# Nanobody substitutions against a bacterial ribosomal subunit interface protein

The target was a bacterial ribosomal subunit interface protein: MIIQVNTDSSIENDDSLTAHVESVVEKALGRFSEKITRVEVHLHDENAHKPGDHDKRCVLEVRLAGLQPQAVTEHADTAHKSIAGACDKMKSLLDSLLGRLNKH

The starting nanobody, numbered sequentially along its chain, was: EVQLVESGGGVVQPGRSLRLSCAASGFTLRDYYMHWVRQAPGKGLEWIGNIGPLGNTYYNPSLKSLVTISRDDSTNTLYLQMNSLRAEDTAIYYCARSVVQIGFEVDEDFMDYWGKGTLVTVSS

Here is the predicted structure of the unmutated complex.
């Protein structure tokens, strides 16, 4: 599966962040690799211009072979936590969604 | 408490345009897939389209040229713009929320919260 990392202008998108995202996504979603064609990770700093709580938002979109894309959102105080939480949500979503499709 | 409240319905003349609103409370709209669905008198539910967390919109192919879905994140409000209205567009219009992107149809198992609907009547 292809993994793409996108950030807004307030978050540094370097090779270290990309490598971390690729590792976390592969660990969480690798068992779905037969269905997943692309994973897009979108990171935003919601409070870039002011102090705030829950100021990182991760939107994780997976593109599935023959199905509509799925996206989940996680908010956290760090980019790393938001990525991990989004991956957990996507894992649960894919378990539920693919489980229903296999029963029919 | 999650709530969805539609507004902007009423009687309109054929050929006119109308914008419906769906005010959301208890959650952030842009974190979910948000849908518009309608039900014409004596008919089943018809999926109109949705907008997802990345801002991408998807539409029922039969309605694609007539409708536009947007949202205003600052007011947590979803919109449906309808153009060139026809008598067959007379329906109750609902907004609904889902976590899952649904394949161009209504799936009540995945649409967890619904508004009460707003009636649009297209009549001379």
């Amino acid at each position: 599966m292809i993994i793409q990392v996108n950030t807004d202008s307030s978050i540094e998108n370097d090779d270290s962040l990309t490598a971390h995202v690729e590792s976390v996504v592969e660990k969480a979603l690798g068992r779905f690799s037969e269905k997943i064609t692309r994973v897009e990770v979108h990171l935003h700093d919601e409070n870039a211009h002011k102090p705030g709580d829950h100021d990182k938002r991760c939107v994780l979109e997976v593109r599935l072979a023959g199905l509509q894309p799925q996206a989940v959102t996680e908010h956290a105080d760090t980019a790393h936590k938001s990525i991990a939480g989004a991956c957990d949500k996507m894992k649960s979503l894919l378990d539920s969604l693919l489980g229903r499709l296999n029963k029919h | 408490e999650v709530q969805l409240v539609e507004s902007g319905g009423g009687v309109v003349q054929p050929g006119r345009s109308l914008r419906l609103s769906c005010a959301a409370s208890g959650f952030t709209l842009r974190d979910y897939y948000m849908h518009w669905v309608r039900q014409a008198p004596g008919k089943g539910l018809e999926w109109i389209g949705n907008i997802g967390p990345l801002g991408n919109t998807y539409y029922n192919p039969s309605l694609k040229s007539l409708v536009t879905i947007s949202r205003d994140d600052s007011t947590n409000t979803l919109y449906l713009q309808m153009n060139s209205l026809r008598a067959e567009d007379t329906a109750i219009y609902y907004c609904a929320r889902s976590v899952v992107q649904i394949g161009f149809e209504v799936d009540e198992d995945f649409m967890d919260y619904w508004g009460k609907g707003t009636l649009v009547t297209v009549s001379s």

All structures and binding outcomes below were computed, and none was tested by experiment.

## 1. P53→H

Nanobody P53, in CDR2, rested against A71 on a target strand. According to the prediction, P53→H bound far better than the starting design, and it became the current lead.

Histidine packed against target A71 and V72 and hydrogen-bonded to T73 and the A71 backbone, while its own backbone bonded to R57. These polar contacts along the strands probably outweighed the loss of packing between nanobody L54 and target E61.

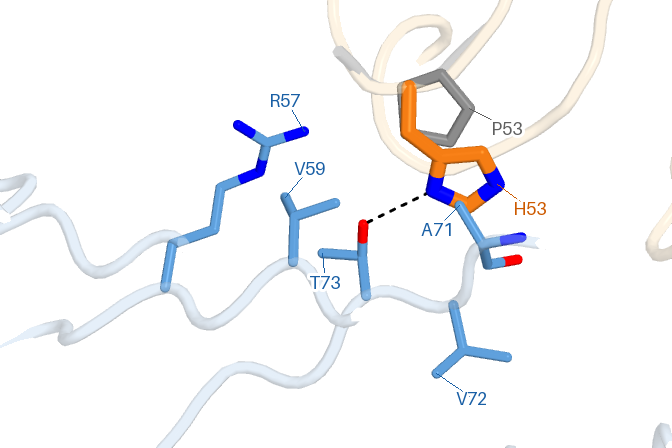
P53→H beside target R57, V59, A71, V72 and T73, with the old side chain gray, the new one orange and target residues blue. Only one of the repeated predictions is pictured each time, with dashes for its possible hydrogen bonds; the discussion ignores those that don't recur across predictions.

## 2. R30→L/D31→Q/D107→Q

In CDR1, R30 formed a salt bridge with target E46, and D31 with R57. D107, in CDR3, paired with target R100. Against the current lead, predicted binding was far weaker, and the candidate was dropped.

No reliable bound arrangement emerged. Removing complementary charges was a plausible cause, though the substitutions could not be judged separately.

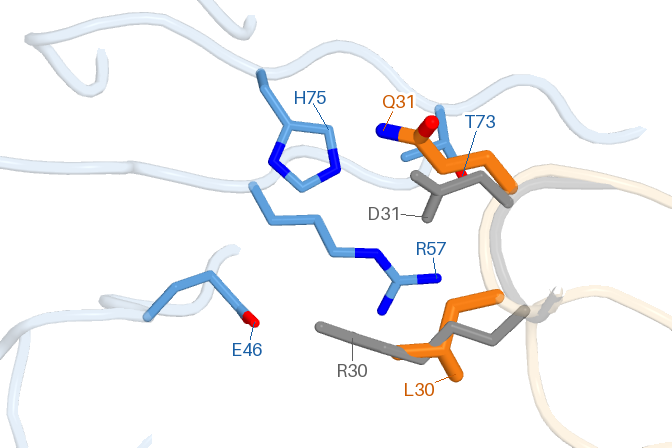
R30→L/D31→Q, superimposed on the earlier design's pose, near target E46, R57, T73 and H75.

## 3. H53→P/V100→I/F104→L

H53 hydrogen-bonded to the target strands. In CDR3, V100 lay against L93 on a target helix, and F104 grazed target Q68. Modeled binding deteriorated sharply, so the lead stood.

Proline retained only packing with target A71, I100 still met L93, and L104 found no lasting partner. Given candidate 1, losing histidine probably explained much of the decline.

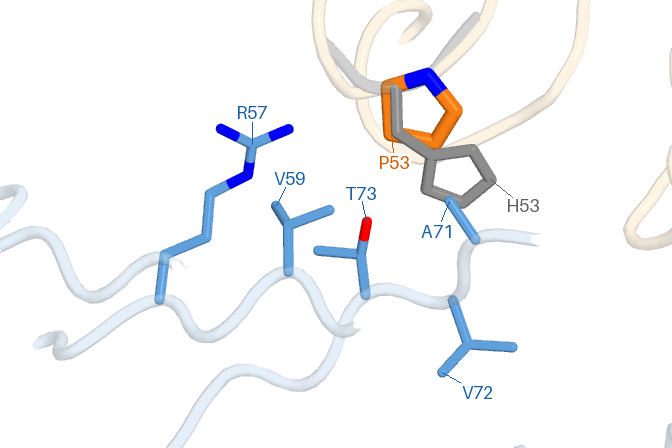
H53→P with target R57, V59, A71, V72 and T73.

## 4. R30→S/D31→E/G103→I/F110→D

R30 and D31 paired with target E46 and R57. In CDR3, G103 skimmed target Q68 and F110 leaned on target R100. The candidate was predicted to bind far worse than the current lead and was set aside.

The CDR1 salt bridges disappeared, although E31 kept its negative charge and still reached target T73 and H75. I103 packed against target Q68, but D110 made no stable contact and nanobody D107 lost its bridge to target R100. Suitable charge apparently needed suitable geometry too.

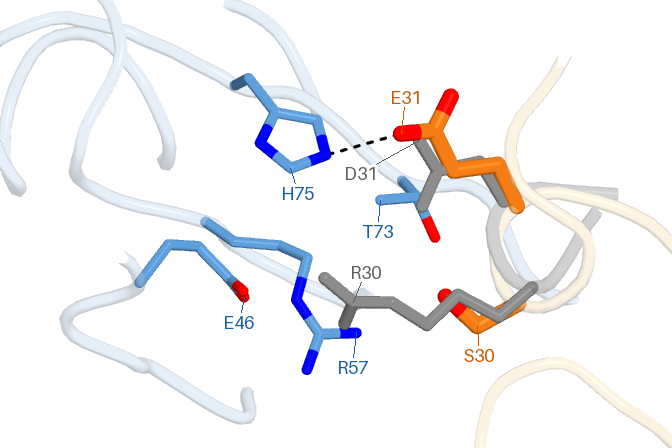
R30→S/D31→E with target E46, R57, T73 and H75.

## 5. Q101→N/F104→L/F110→L

In CDR3, Q101 packed against target Q68 and bonded through its backbone to Q70. F104 brushed target Q68, and F110 contacted target R100. Compared with the current lead, predicted binding was stronger, and all three substitutions were carried forward.

N101 kept the Q70 bond and added a hydrogen bond to the backbone of target P69. L110 preserved the packing with R100, while L104 had no regular partner. The shorter amide at 101 may have fitted the target loop better, but its contribution was not isolated.

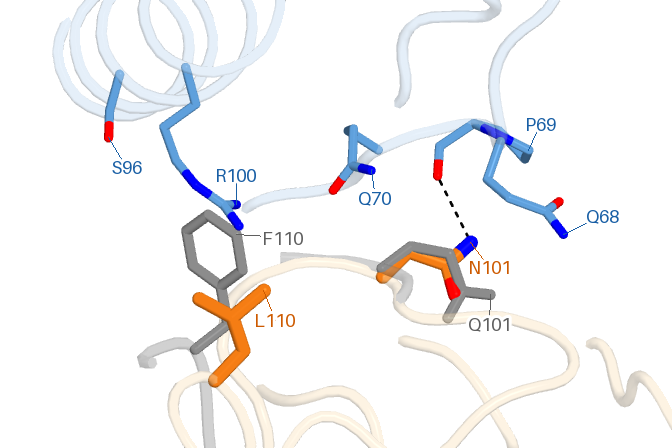
Q101→N/F110→L with target Q68, P69, Q70, S96 and R100.

## 6. V99→L

V99, in CDR3, made only glancing contact with target A71 and L93. With V99→L, binding was expected to persist about unchanged, and valine stayed.

Leucine touched the same residues just as lightly, suggesting that its extra carbon found little to pack against.

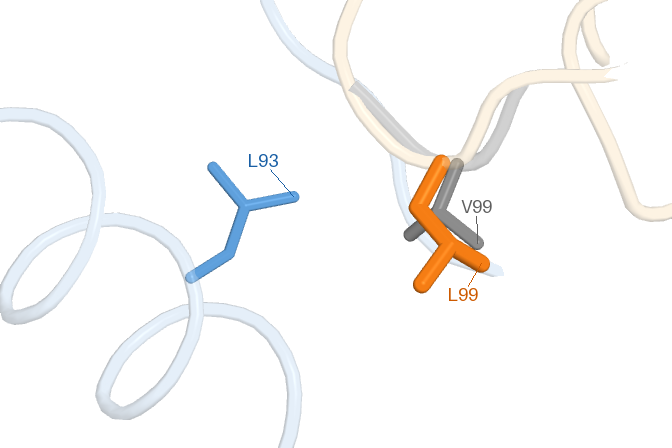
V99→L beside target L93.

## 7. T28→S/N56→D/V100→L/E105→D

T28 in CDR1 and E105 in CDR3 had no persistent target contacts. N56 in CDR2 grazed target E61, and V100 now only brushed target Q70, L93 and L97. By prediction, this candidate bound better than the current lead and replaced it.

L100 packed against target L93, plausibly because the longer hydrophobic side chain reached the helix more easily. D56 sat near the like charge of target E61, a possible cost, while S28 and D105 remained unengaged. The gain could be assigned only to the group.

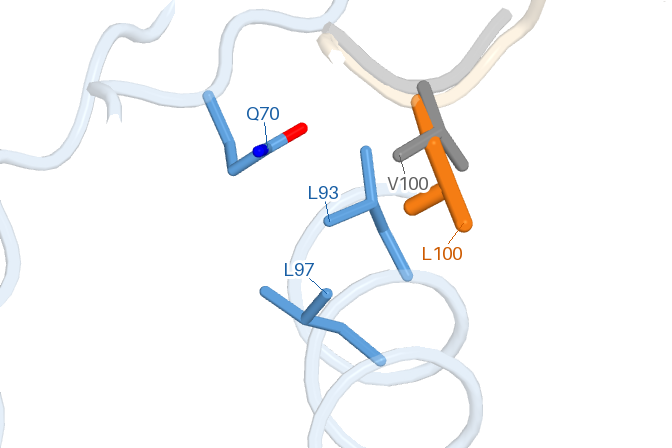
V100→L with target Q70, L93 and L97.

## 8. R30→E/H53→F/L54→E/N101→H

R30 paired with target E46, H53 bonded to the strands, and N101 bonded to target P69 and Q70. L54, in CDR2, covered target H42, V59 and E61. Relative to the current lead, computed binding was far weaker, and nothing was kept.

The complex could not be modeled with confidence. Placing glutamates near target E46 and E61 may have caused repulsion, and phenylalanine lacked histidine's hydrogen-bonding ring nitrogens.

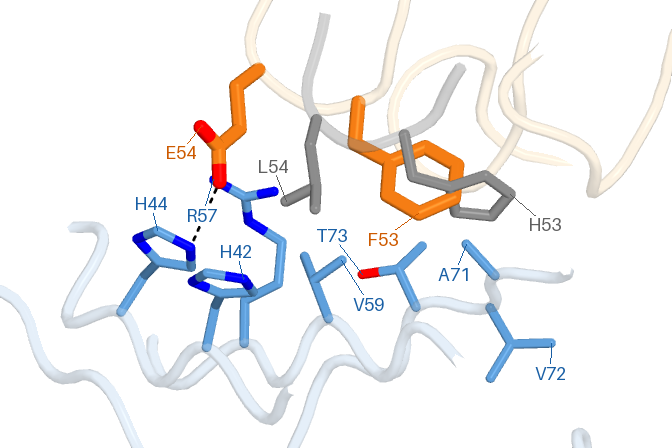
H53→F/L54→E with target H42, H44, R57, V59, A71, V72 and T73.

## 9. H53→P/D56→N/V99→H/L110→F

H53 bonded to the strands, D56 lay near target E61, V99 skimmed target Q70, A71 and L93, and L110 met target R100. Binding was predicted to deteriorate, leaving the lead in place.

P53 packed against target V59 and A71 without hydrogen bonds. H99 remained peripheral and F110 still met R100, but nanobody D107 lost its salt bridge. Any relief from removing the charge at 56 seemed too small to offset these losses.

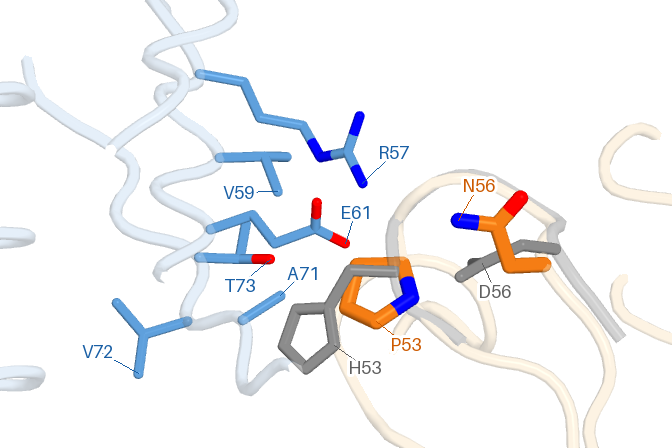
H53→P/D56→N with target R57, V59, E61, A71, V72 and T73.

## 10. D31→K

D31 formed a salt bridge with target R57, packed against T73 and hydrogen-bonded to H75. The prediction had D31→K binding far worse than the current lead, so aspartate stayed.

No dependable pose was found. Lysine would have faced target R57 with another positive charge, probably turning attraction into repulsion. This single substitution showed that position 31 mattered in its own right.

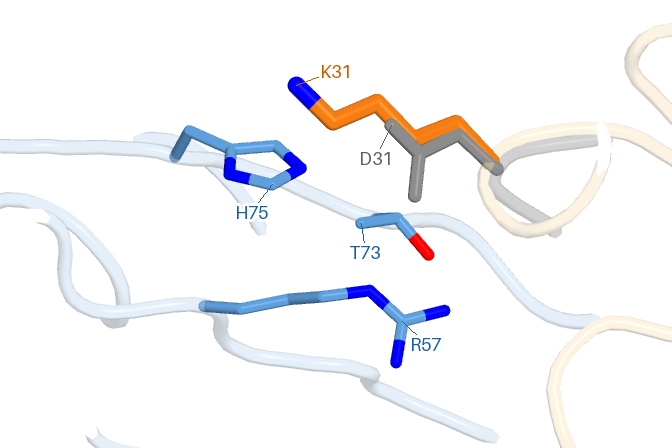
D31→K, superimposed on the earlier design's pose, near target R57, T73 and H75.

## 11. V99→L

Now next to nanobody L100, V99 lightly touched target Q70, A71 and L93. V99→L and the current lead were roughly equivalent in predicted binding, and the lead was retained.

L99 only grazed A71 and L93. Its neighbor L100 gained packing with target L97, but an added contact did not amount to a clear benefit.

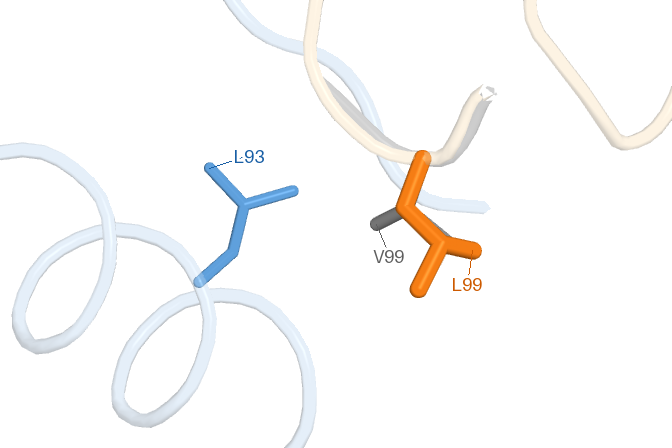
V99→L with target L93.

## 12. M111→F

M111, in CDR3, had no sustained contact with the target. Modeled binding remained about the same with M111→F, which was not adopted.

Phenylalanine also made no sustained contact, although nanobody H53 gained packing with target V59. Position 111 probably lay too far from the interface for this exchange to matter.

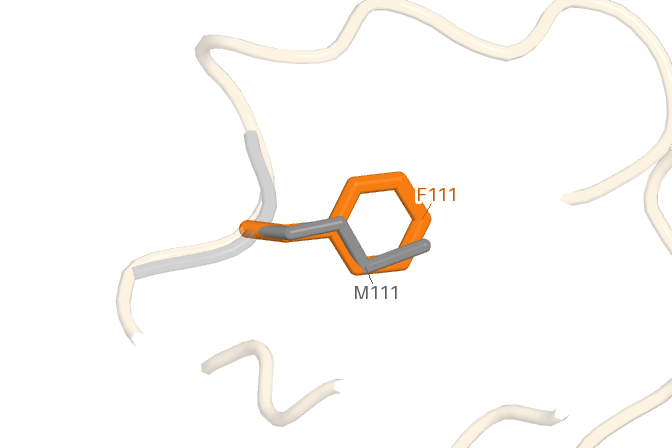
M111→F, with no target residue close enough to draw.

## 13. H53→P

H53 hydrogen-bonded to target R57, A71 and T73 and packed against A71 and V72. According to the prediction, H53→P bound worse than the current lead, and histidine was kept.

Only the packing with A71 survived. Proline has neither a backbone NH nor a polar side chain, so this isolated reversal supported the inference that histidine helped through hydrogen bonding.

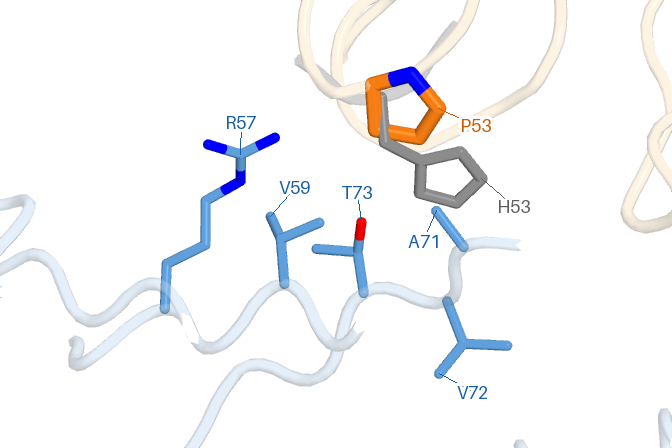
H53→P beside target R57, V59, A71, V72 and T73.

## 14. Y33→W/H53→Q/Y58→H/L110→E

Y33, in CDR1, packed against target A71 and bonded to its backbone, while H53 also reached V72, T73 and R57. Y58, in CDR2, brushed target Q68 and P69, and L110 rested on target R100. Against the current lead, predicted binding was weaker, and the candidate was discarded.

W33 kept the packing but lost the hydrogen bond. Q53 still bonded to R57 and A71 but lost V72 and T73, and H58 had no consistent contact. E110 formed a salt bridge with R100 as nanobody D107 lost its own. That exchange probably offered little compensation for the missing hydrogen bonds.

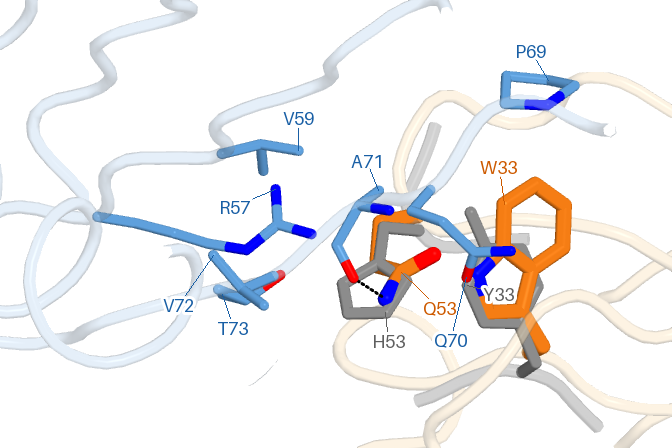
Y33→W/H53→Q with target R57, V59, P69, Q70, A71, V72 and T73.

## 15. N101→L

N101 hydrogen-bonded to the backbone of target P69 and, through its own backbone, to Q70. With N101→L, computed binding deteriorated greatly, so asparagine stayed.

Leucine kept the Q70 bond and packed against target Q68, and nanobody I102 gained packing with target L97 and R100. The P69 bond, however, was gone. Since the two side chains are similar in size, the polar amide was probably what this loop required.

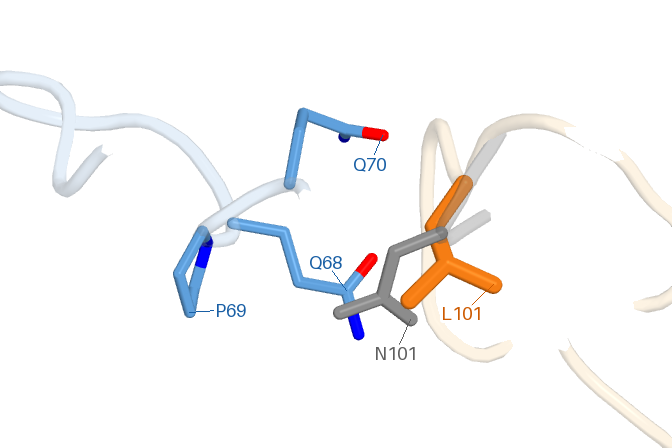
N101→L with target Q68, P69 and Q70.

## 16. H53→L/L100→I/N101→E

H53 bonded to the strands, L100 lay against target L93, and N101 bonded to target P69 and Q70. This candidate was predicted to bind far worse than the current lead and was dropped.

L53 packed along target V59, A71, V72 and T73 but formed no hydrogen bonds. I100 still met L93, and E101 lay against target Q68, P69 and Q70 without the P69 bond. Broad packing again seemed a poor replacement for specific polar contacts.

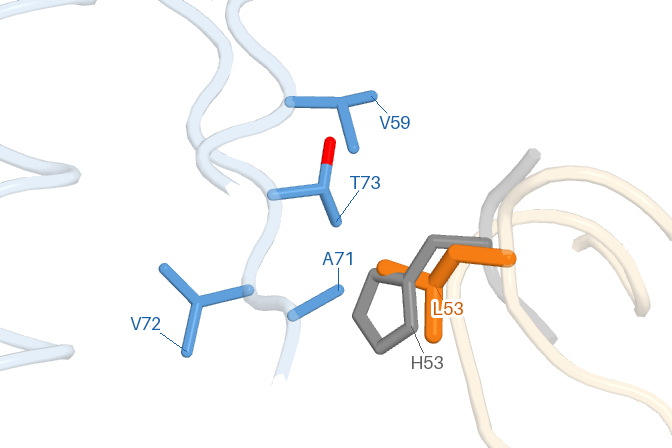
H53→L with target V59, A71, V72 and T73.

## 17. R30→Q/D31→W/V99→P/L110→Y

R30 and D31 bridged to target E46 and R57, V99 sat at the interface margin, and L110 contacted target R100. Compared with the current lead, modeled binding was far weaker, and the lead held.

Q30 merely grazed target T73, and W31 packed against T73 and H75. P99 and Y110 made much the same contacts as their predecessors. The salt bridges from nanobody positions 30, 31 and 107 vanished, as did the backbone bond from H53 to R57, losses that likely drove the decline.

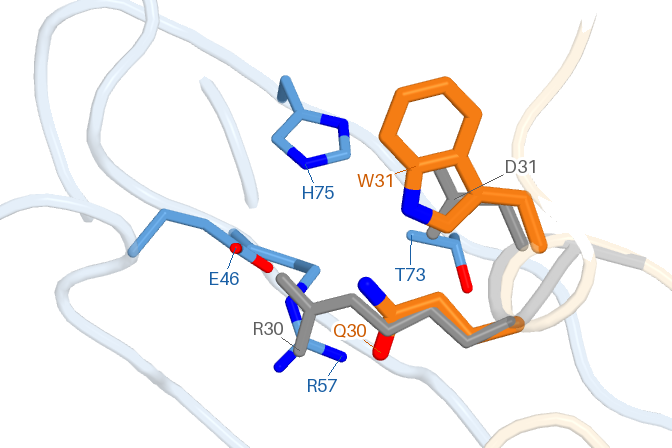
R30→Q/D31→W with target E46, R57, T73 and H75.

## 18. H53→I/D56→Y/L100→Y

H53 bonded to the strands, D56 lay near target E61, and L100 packed against target L93. Binding was expected to deteriorate severely, and the substitutions were not kept.

I53 packed against target V59, A71 and V72 without hydrogen bonds, and Y56 found no stable partner. Y100 reached target L93 and L97 and bonded to S96, while nanobody I102 also met L97. These helix contacts apparently could not make up for the losses at 53, though no substitution was tested alone.

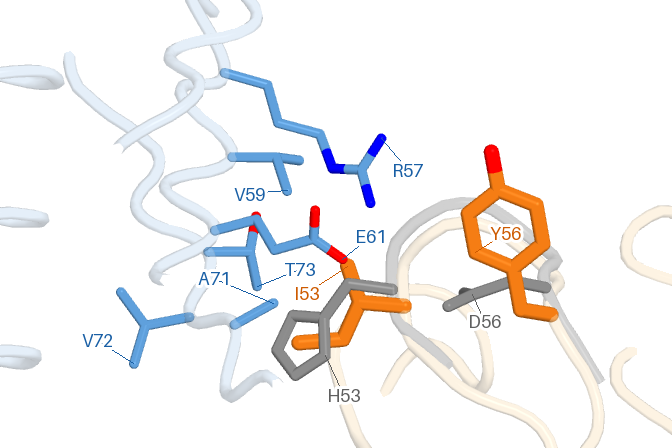
H53→I/D56→Y with target R57, V59, E61, A71, V72 and T73.

## The final design and the target's preferences

Candidate 7 was the best overall, with far better predicted binding than the start. It carried T28→S/P53→H/N56→D/V100→L/Q101→N/F104→L/E105→D/F110→L.

Its sequence was: EVQLVESGGGVVQPGRSLRLSCAASGFSLRDYYMHWVRQAPGKGLEWIGNIGHLGDTYYNPSLKSLVTISRDDSTNTLYLQMNSLRAEDTAIYYCARSVLNIGLDVDEDLMDYWGKGTLVTVSS

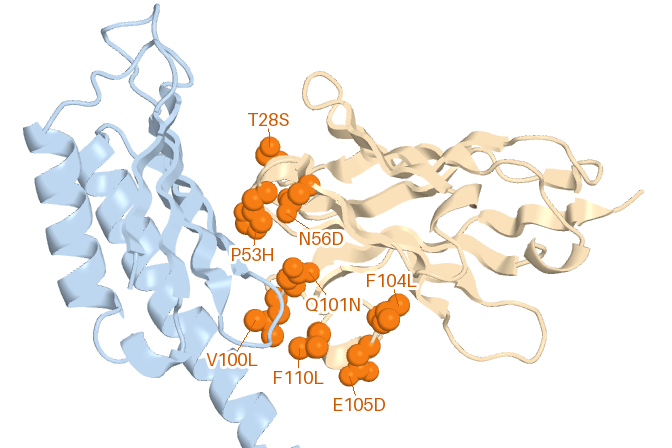
The whole final complex, with the target pale blue, the nanobody pale orange and side chains that differ from the start as orange spheres.

The predictions favored well-placed hydrogen bonds to the target's strands and the adjoining loop. The clearest cases were histidine at nanobody position 53, facing target A71 and T73, and asparagine at 101, reaching the P69 backbone. Nanobody Y33 also bonded to A71. In CDR1, they favored complementary charges: aspartate at 31 opposite target R57 and, on evidence from combined substitutions only, arginine at 30 opposite E46.

Leucines supplied the surrounding packing, with nanobody L54 on target H42, V59 and E61, L100 on target L93, and L110 on target R100, which also paired with nanobody D107. Their separate contributions were not established. Extra hydrophobic bulk at 99 or 111 brought no clear gain.

The predictions argued against reversing or removing the CDR1 charges, returning proline to 53, and trading the hydrogen bonds at 53 or 101 for hydrophobic contact.